# Nanobody design against LolD 2

The target was the bacterial lipoprotein-releasing system ATP-binding protein LolD 2: MTLPLVEARSLSKSFGEGELASQVLKRLSFDINAGERVALVGPSGSGKSTLLAVLGTLLGATSGDLRILGQPMIGLPEAELARFRNRNLGFVFQFHHLLPDFTALENVLFPAAAGKGRETRLMRERARALLVRVGLEDRVDYGARKLSGGQKQRVALARALINRPALVLADEPTGNLDSGPAEQVMNLLGEINAEDGTTFLISTHDAAVAARCTRRMELLDGRLVGQDPAD

The starting nanobody was: QVQLVESGGGSVQAGGSLRLSCAASGVTFSSFIMGWFRQAPGKQREFVAAIFPYSLITYYADSVKGRFTITRDNAKNTMYLQMDSLKPEDTAVYYCNAILELPGGEDESYWGQGTQVTVSS

The predicted pose of the binder on its target:
Amino acid sequence: MTLPLVEARSLSKSFGEGELASQVLKRLSFDINAGERVALVGPSGSGKSTLLAVLGTLLGATSGDLRILGQPMIGLPEAELARFRNRNLGFVFQFHHLLPDFTALENVLFPAAAGKGRETRLMRERARALLVRVGLEDRVDYGARKLSGGQKQRVALARALINRPALVLADEPTGNLDSGPAEQVMNLLGEINAEDGTTFLISTHDAAVAARCTRRMELLDGRLVGQDPAD
Amino acid sequence: QVQLVESGGGSVQAGGSLRLSCAASGVTFSSFIMGWFRQAPGKQREFVAAIFPYSLITYYADSVKGRFTITRDNAKNTMYLQMDSLKPEDTAVYYCNAILELPGGEDESYWGQGTQVTVSS
Repeated sequence: MTLPLVEARSLSKSFGEGELASQVLKRLSFDINAGERVALVGPSGSGKSTLLAVLGTLLGATSGDLRILGQPMIGLPEAELARFRNRNLGFVFQFHHLLPDFTALENVLFPAAAGKGRETRLMRERARALLVRVGLEDRVDYGARKLSGGQKQRVALARALINRPALVLADEPTGNLDSGPAEQVMNLLGEINAEDGTTFLISTHDAAVAARCTRRMELLDGRLVGQDPAD
Repeated sequence: QVQLVESGGGSVQAGGSLRLSCAASGVTFSSFIMGWFRQAPGKQREFVAAIFPYSLITYYADSVKGRFTITRDNAKNTMYLQMDSLKPEDTAVYYCNAILELPGGEDESYWGQGTQVTVSS
């Protein structure tokens, strides 16, 4: 039996201390298997972004157990978490978070490991190929300011993929896009999943986006209130 | 009106450390991408580090990875750059940058006046 890509057991997150603490995630238990496209659905304030941040190792869990790629995450020093995050996790946010004074190519390269000579050239070639793959071959050297919102989000998707992550965490990845550009981004996510086997966990409030995923997990008031079985 | 003020620059010998600060007024940092850039005499301004809002993901130029650490303190409306193991090549004017993303894909970029860092061999 293959181990899940993500194993969470009684995972909790609180903010604040003592009697003023606010528990945002309340003993969550779930698996995510490699190759899935999982929709994380729920109303605003349900804890979706907090859960993605904890799974992304951007926030520490308050209690419980979390394993990603079989490796325990809770209690690791920040230097180890940063290395793990850089190598194994990709991120797509509702706002693209591109550096506007940089080209599309430069934005894609920011997460890439430092290299010299041949390694640097190969990484630039990969970044260019990813930009072609997301339909931006004519925009590789464009400053990010010149890109439309949909094009910027496709650059952000390419950036998330530069290090060949096992898991991409997407927080409302089309929430700031009109329906046409949103459809294009979701098509690309599906293609990357099908072609590369990249696992996606996608937070969304949009039923059309959730319908594009292979299964869903529903979060309400910090609790999982429903989930389809993992594959 | 957004204003960014850098501080903490100065002179140090190679191998030393400095901590730069960027204080903001007229804005709340929490929603901004914050960054550091530098410009040596006769060279183009180059990226040093960025830290993103909410997620706090950081990016670094290859030349400073492992030596510099960017952090932010939203309660003090201040961003920091801890610079360790400084080299003469790090000599430059360091600029604070703040970027506000707007709906529809536009953004606004703000710059500080710069603070000088000089690293002697």

The site centred on a target loop running from Phe93 to Phe102, flanked by Leu58, Phe91, Phe110 and Pro111, with Arg145, Lys152 and Arg159 on nearby helices. Numbering is sequential along each chain, not by an antibody scheme.

Nothing was measured in a lab: both the structures and the mutations' effects were computed. Each mutant was made from, and compared with, the working design, the best one up to that point.

## CDR2 and the hydrophobic patch

S55T was predicted to be neutral. The binder's Ser55 lay against the target's Phe93, and threonine kept that contact while also reaching Leu58. The extra methyl group fitted without evident benefit, so serine stayed.

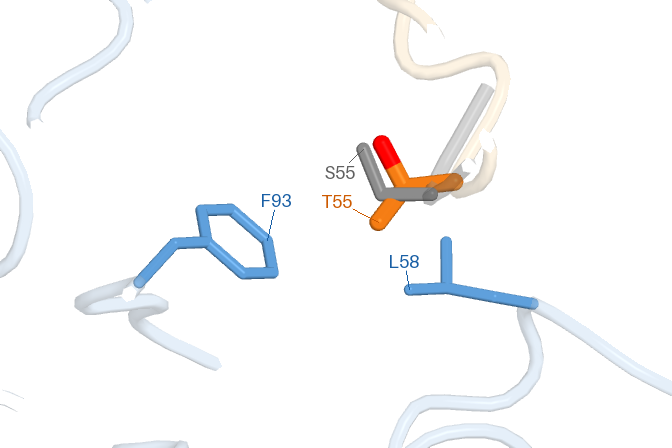
S55T beside target Leu58 and Phe93, with the old side chain gray, the new one orange and target residues blue. Each close-up shows one of several predicted models, with close polar atoms joined by dashes; the text follows the consensus of the predictions, so the two can differ.

S55K/Y59D was predicted to be severely damaging, and the complex could no longer be modelled reliably. The binder's Tyr59 had rested against target Phe110, Pro111 and Arg159, while Ser55 faced Phe93. Both mutations brought charge to largely hydrophobic surfaces, so either could have been responsible.

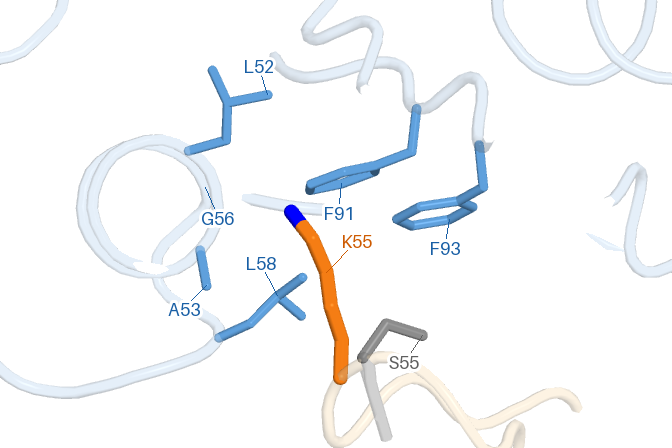
S55K overlaid on the earlier pose, near target Leu58, Phe91 and Phe93.

## CDR3 and its neighbours

L100K/S109T came out ahead in the prediction and became the working design. Neither leucine nor lysine at CDR3 position 100 held a steady contact. Ser109 had grazed target Asp101 and Arg145, and threonine grazed only Arg145. Elsewhere, the binder's Phe52 gained contact with Arg159, its Glu101 lost a hydrogen bond to His96, and its Asp107 left Pro100. These shifts did not clearly explain the gain or single out either mutation.

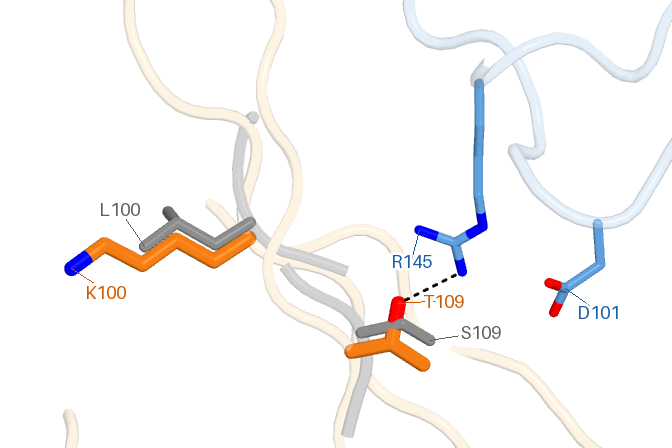
L100K/S109T with target Asp101 and Arg145.

For Y59S/I99F, the predicted effect was strongly negative, leaving the binding mode uncertain. Serine removed the ring that had covered target Phe110 and Pro111, while phenylalanine added bulk where the binder's Ile99 met target Pro100. Lost packing, crowding or both may have been the cause.

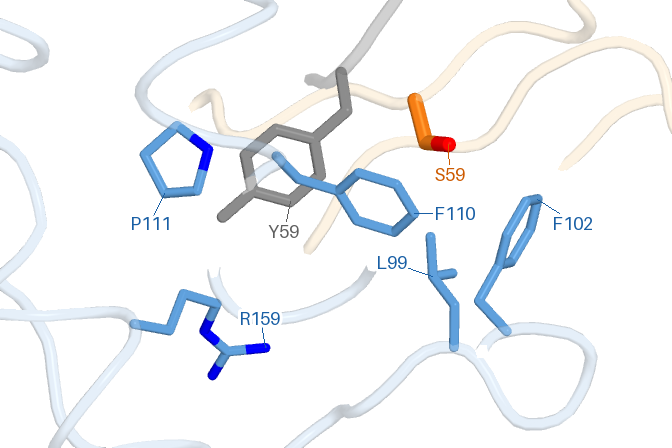
Y59S among target Leu99, Phe102, Phe110, Pro111 and Arg159.

I33A was predicted to be highly deleterious. Ile33, in CDR1, had leaned against the target's His97, and with alanine no dependable complex emerged. A lone methyl group was probably too short to support the histidine ring.

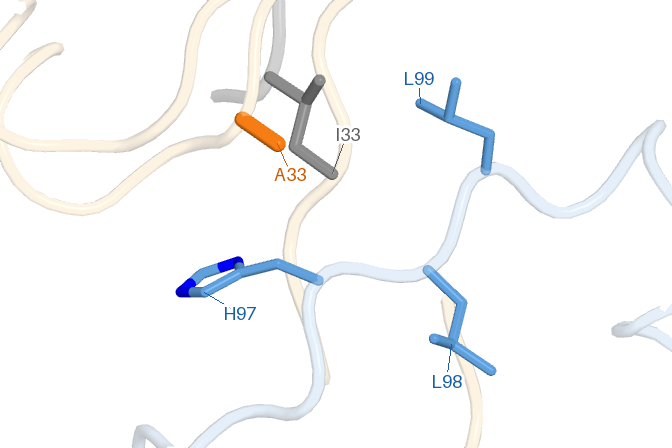
I33A next to target His97, Leu98 and Leu99.

L102Y came out behind in the prediction. The binder's Leu102 had only brushed target Phe95, and tyrosine found no lasting partner. Neighbouring Pro103 gained contacts with Phe95 and Asn176, but the binder lost the Gly105 backbone hydrogen bond to Lys152 and the Phe52 contact with Arg159. The larger ring may have shifted CDR3 unfavorably.

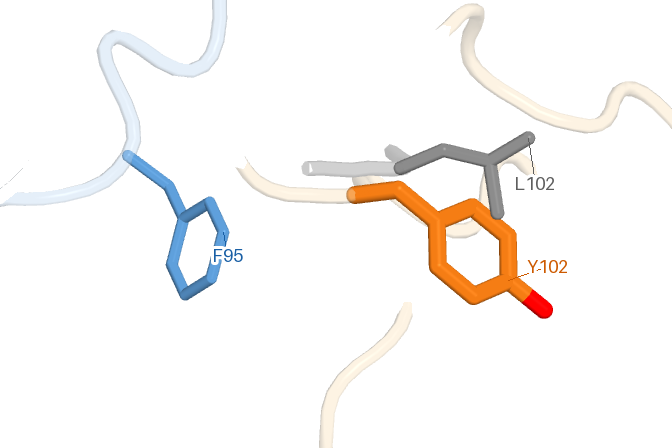
L102Y near target Phe95.

## The His97 and Phe110 surfaces

Y59F/E101Y was predicted to be very damaging, with no trustworthy placement of the nanobody. The binder's Glu101 had lain against target Phe95 and His97, hydrogen bonding to the histidine's side chain and backbone. A bulky tyrosine was unlikely to reproduce that arrangement. Phenylalanine at 59 retained a ring for Phe110 and Pro111, but the cost of losing the hydroxyl could not be separated out.

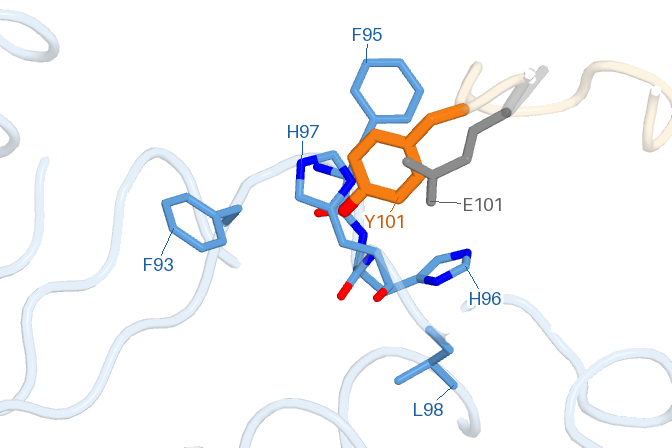
E101Y overlaid on the earlier pose, near target Phe95, His96 and His97.

I33F/E101D fell far behind in the prediction and gave no convincing complex. Both binder positions had contacted target His97. Aspartate kept the charge but may have been too short for the hydrogen bonds, and phenylalanine may have crowded the histidine.

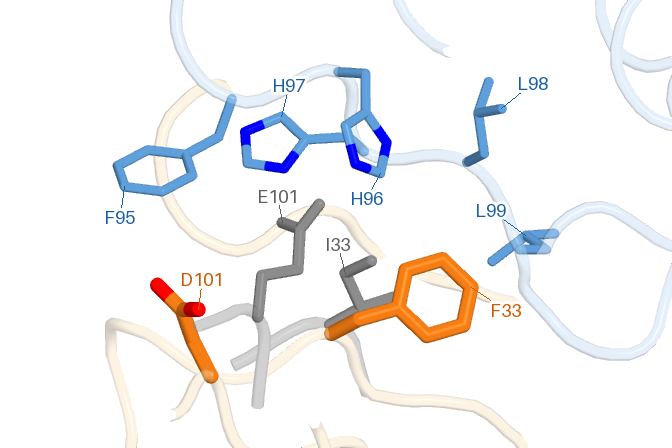
I33F/E101D overlaid on the earlier pose, around target Phe95, His97 and Leu99.

The predicted effect of Y59E/P103I was sharply negative, and the docking became unreliable. Glutamate put a charge where the binder's ring had met target Phe110 and Pro111. Pro103 had made only glancing contact with target Phe95, but replacing it could also have loosened CDR3.

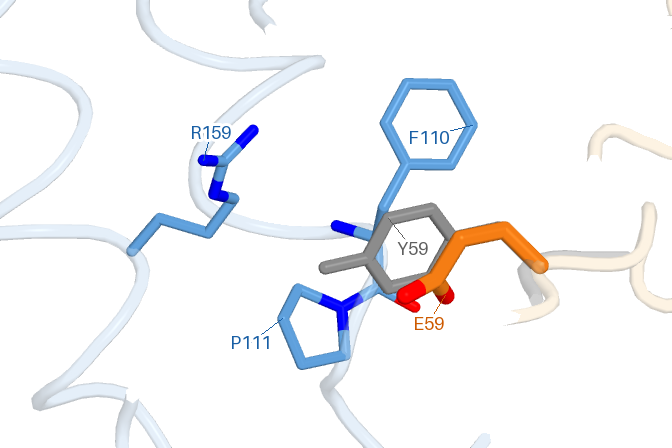
Y59E overlaid on the earlier pose, by target Phe110, Pro111 and Arg159.

## CDR2 from Leu58 to Phe110

L56P was predicted to be highly beneficial and was carried into the working design. The binder's Leu56 had no stable partner, whereas proline settled against target Leu58, and adjacent Ser55 lost its contact with Phe93. Proline restricts the backbone, so it may have held CDR2 in a shape suited to this hydrophobic patch.

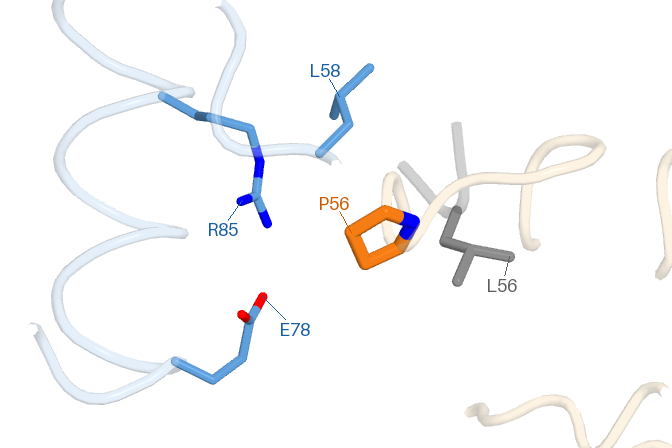
L56P with target Leu58, Glu78 and Arg85.

Y59R was predicted to be strongly deleterious, and no credible binding mode remained. This mutant isolated the loss of the binder's Tyr59, which had covered target Phe110 and Pro111. As with serine, aspartate and glutamate, the new side chain lacked an aromatic face, the likeliest requirement here. Nearby target Arg159 might also have repelled it.

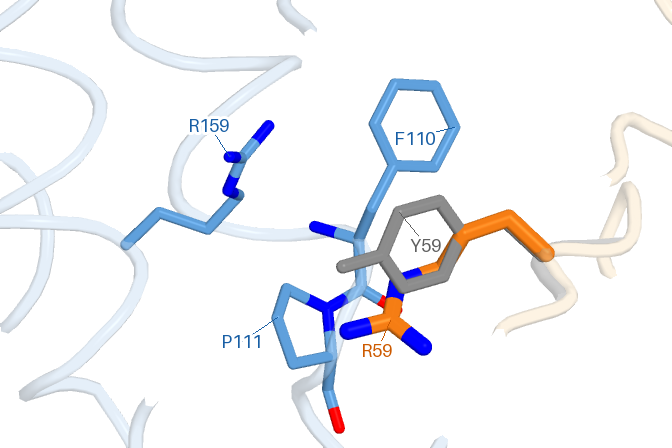
Y59R overlaid on the earlier pose, facing target Phe110, Pro111 and Arg159.

## The basic residues and the central loop

G105N/E106G came out well behind in the prediction, with the nanobody's position unresolved. The backbone of the binder's Gly105 had hydrogen bonded to target Lys152, which Glu106 only skimmed. Glycine allows backbone angles and close approaches that are harder for other residues, so asparagine may have disturbed this bond, although it was not tested alone.

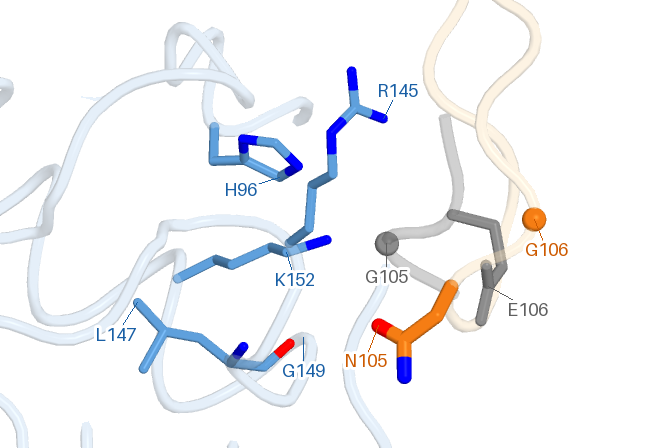
G105N/E106G overlaid on the earlier pose, near target His96, Arg145 and Lys152.

For P53T/T109I, the predicted effect was heavily negative, and the modelled complex was doubtful. Pro53 in CDR2 had pressed against target His97, and the binder's Thr109 by now hydrogen bonded to Arg145. The pair removed both a rigid support and a hydroxyl, and either loss could have mattered.

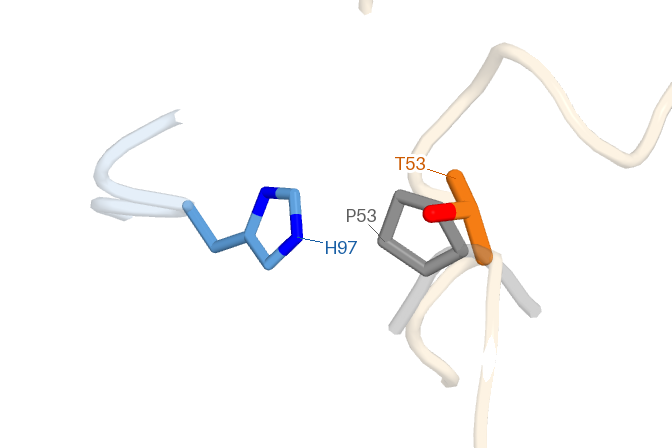
P53T overlaid on the earlier pose, beside target His97.

E101L/T109V was predicted to be severely damaging, yielding no reliable arrangement of the chains. Both mutations replaced polar binder side chains with hydrocarbon, leaving neither able to hydrogen bond, at 101 with target His97 or at 109 with Arg145.

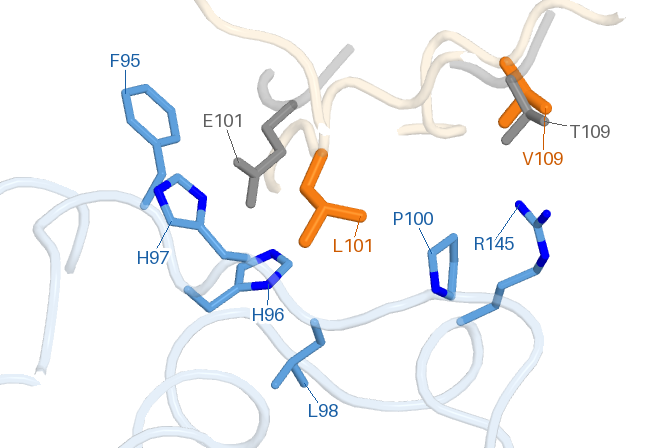
E101L/T109V overlaid on the earlier pose, with target Phe95, His97, Pro100 and Arg145.

E101L alone was also predicted to be highly deleterious, again without a dependable complex. It was therefore enough to account for the previous result, leaving the effect of T109V unknown. Leucine could offer packing to target Phe95 and His97, but no side-chain hydrogen bonds. Together with the tyrosine and aspartate mutants, this suggested that both glutamate's polar tip and its reach mattered.

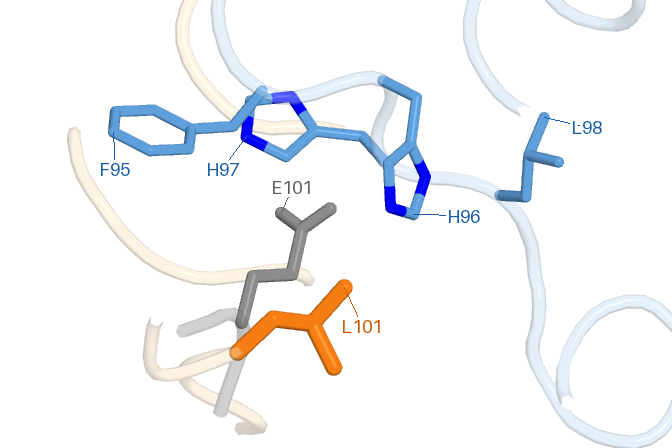
E101L beside target Phe95, His96 and His97.

F52L/E106G was predicted to be advantageous and became the working design. Phe52 in CDR2 had contacted target Phe93, His97 and Arg159, while leucine kept only His97. Glycine at 106 still skimmed Lys152. The binder's Ile33 gained contact with Leu99 and its Asp62 with Ala114, perhaps because the smaller side chains let the nanobody settle differently. Neither mutation could be credited alone, but the presence of E106G here pointed to G105N as the likelier problem in the earlier pair.

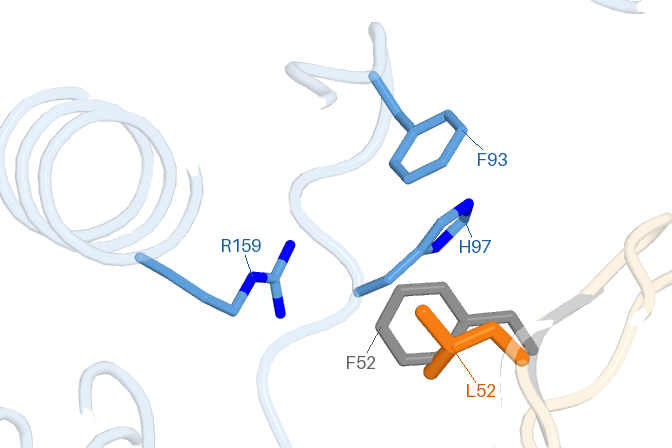
F52L with target Phe93, His97 and Arg159.

## The resulting interface

The best design carried F52L/L56P/L100K/E106G/S109T and came out far ahead of the start, with a confidently predicted interface: QVQLVESGGGSVQAGGSLRLSCAASGVTFSSFIMGWFRQAPGKQREFVAAILPYSPITYYADSVKGRFTITRDNAKNTMYLQMDSLKPEDTAVYYCNAIKELPGGGDETYWGQGTQVTVSS

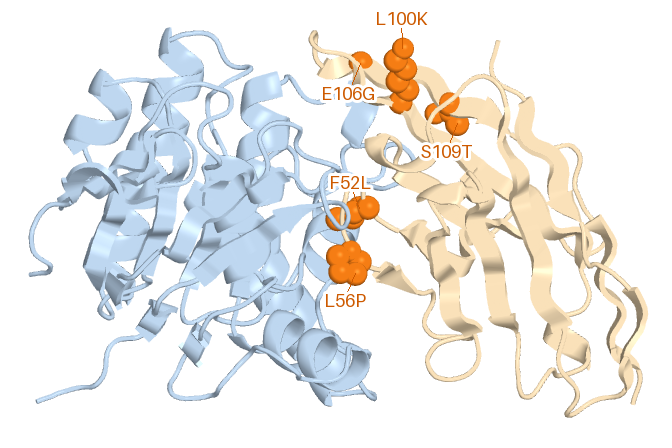
The final complex, with the target pale blue, the binder pale orange and mutated side chains as orange spheres.

## What the target wants

Around target His97, the predictions favor the binder's Glu101 for hydrogen bonding and a medium-sized hydrophobic side chain such as Ile33 for packing, with Leu52 and Pro53 alongside. Target Phe110 and Pro111 appear to want an aromatic ring, supplied by Tyr59, and Leu58 suits a proline at binder position 56. The binder's Phe47, Ala50 and Ile57 covered further hydrophobic surface but were never varied.

Toward the target's basic residues, the predictions favor keeping Gly105 for its backbone bond to Lys152. Thr109 hydrogen bonded to Arg145 and Asp107 formed a salt bridge with it, though neither was shown to be essential.

The predictions argue against charged or small residues at binder position 59, shrinking Ile33, replacing Glu101 and placing tyrosine at 102. Bulkier residues at 33 and 99 and replacements of Pro53 or Pro103 also deserve caution, but were tested only in pairs.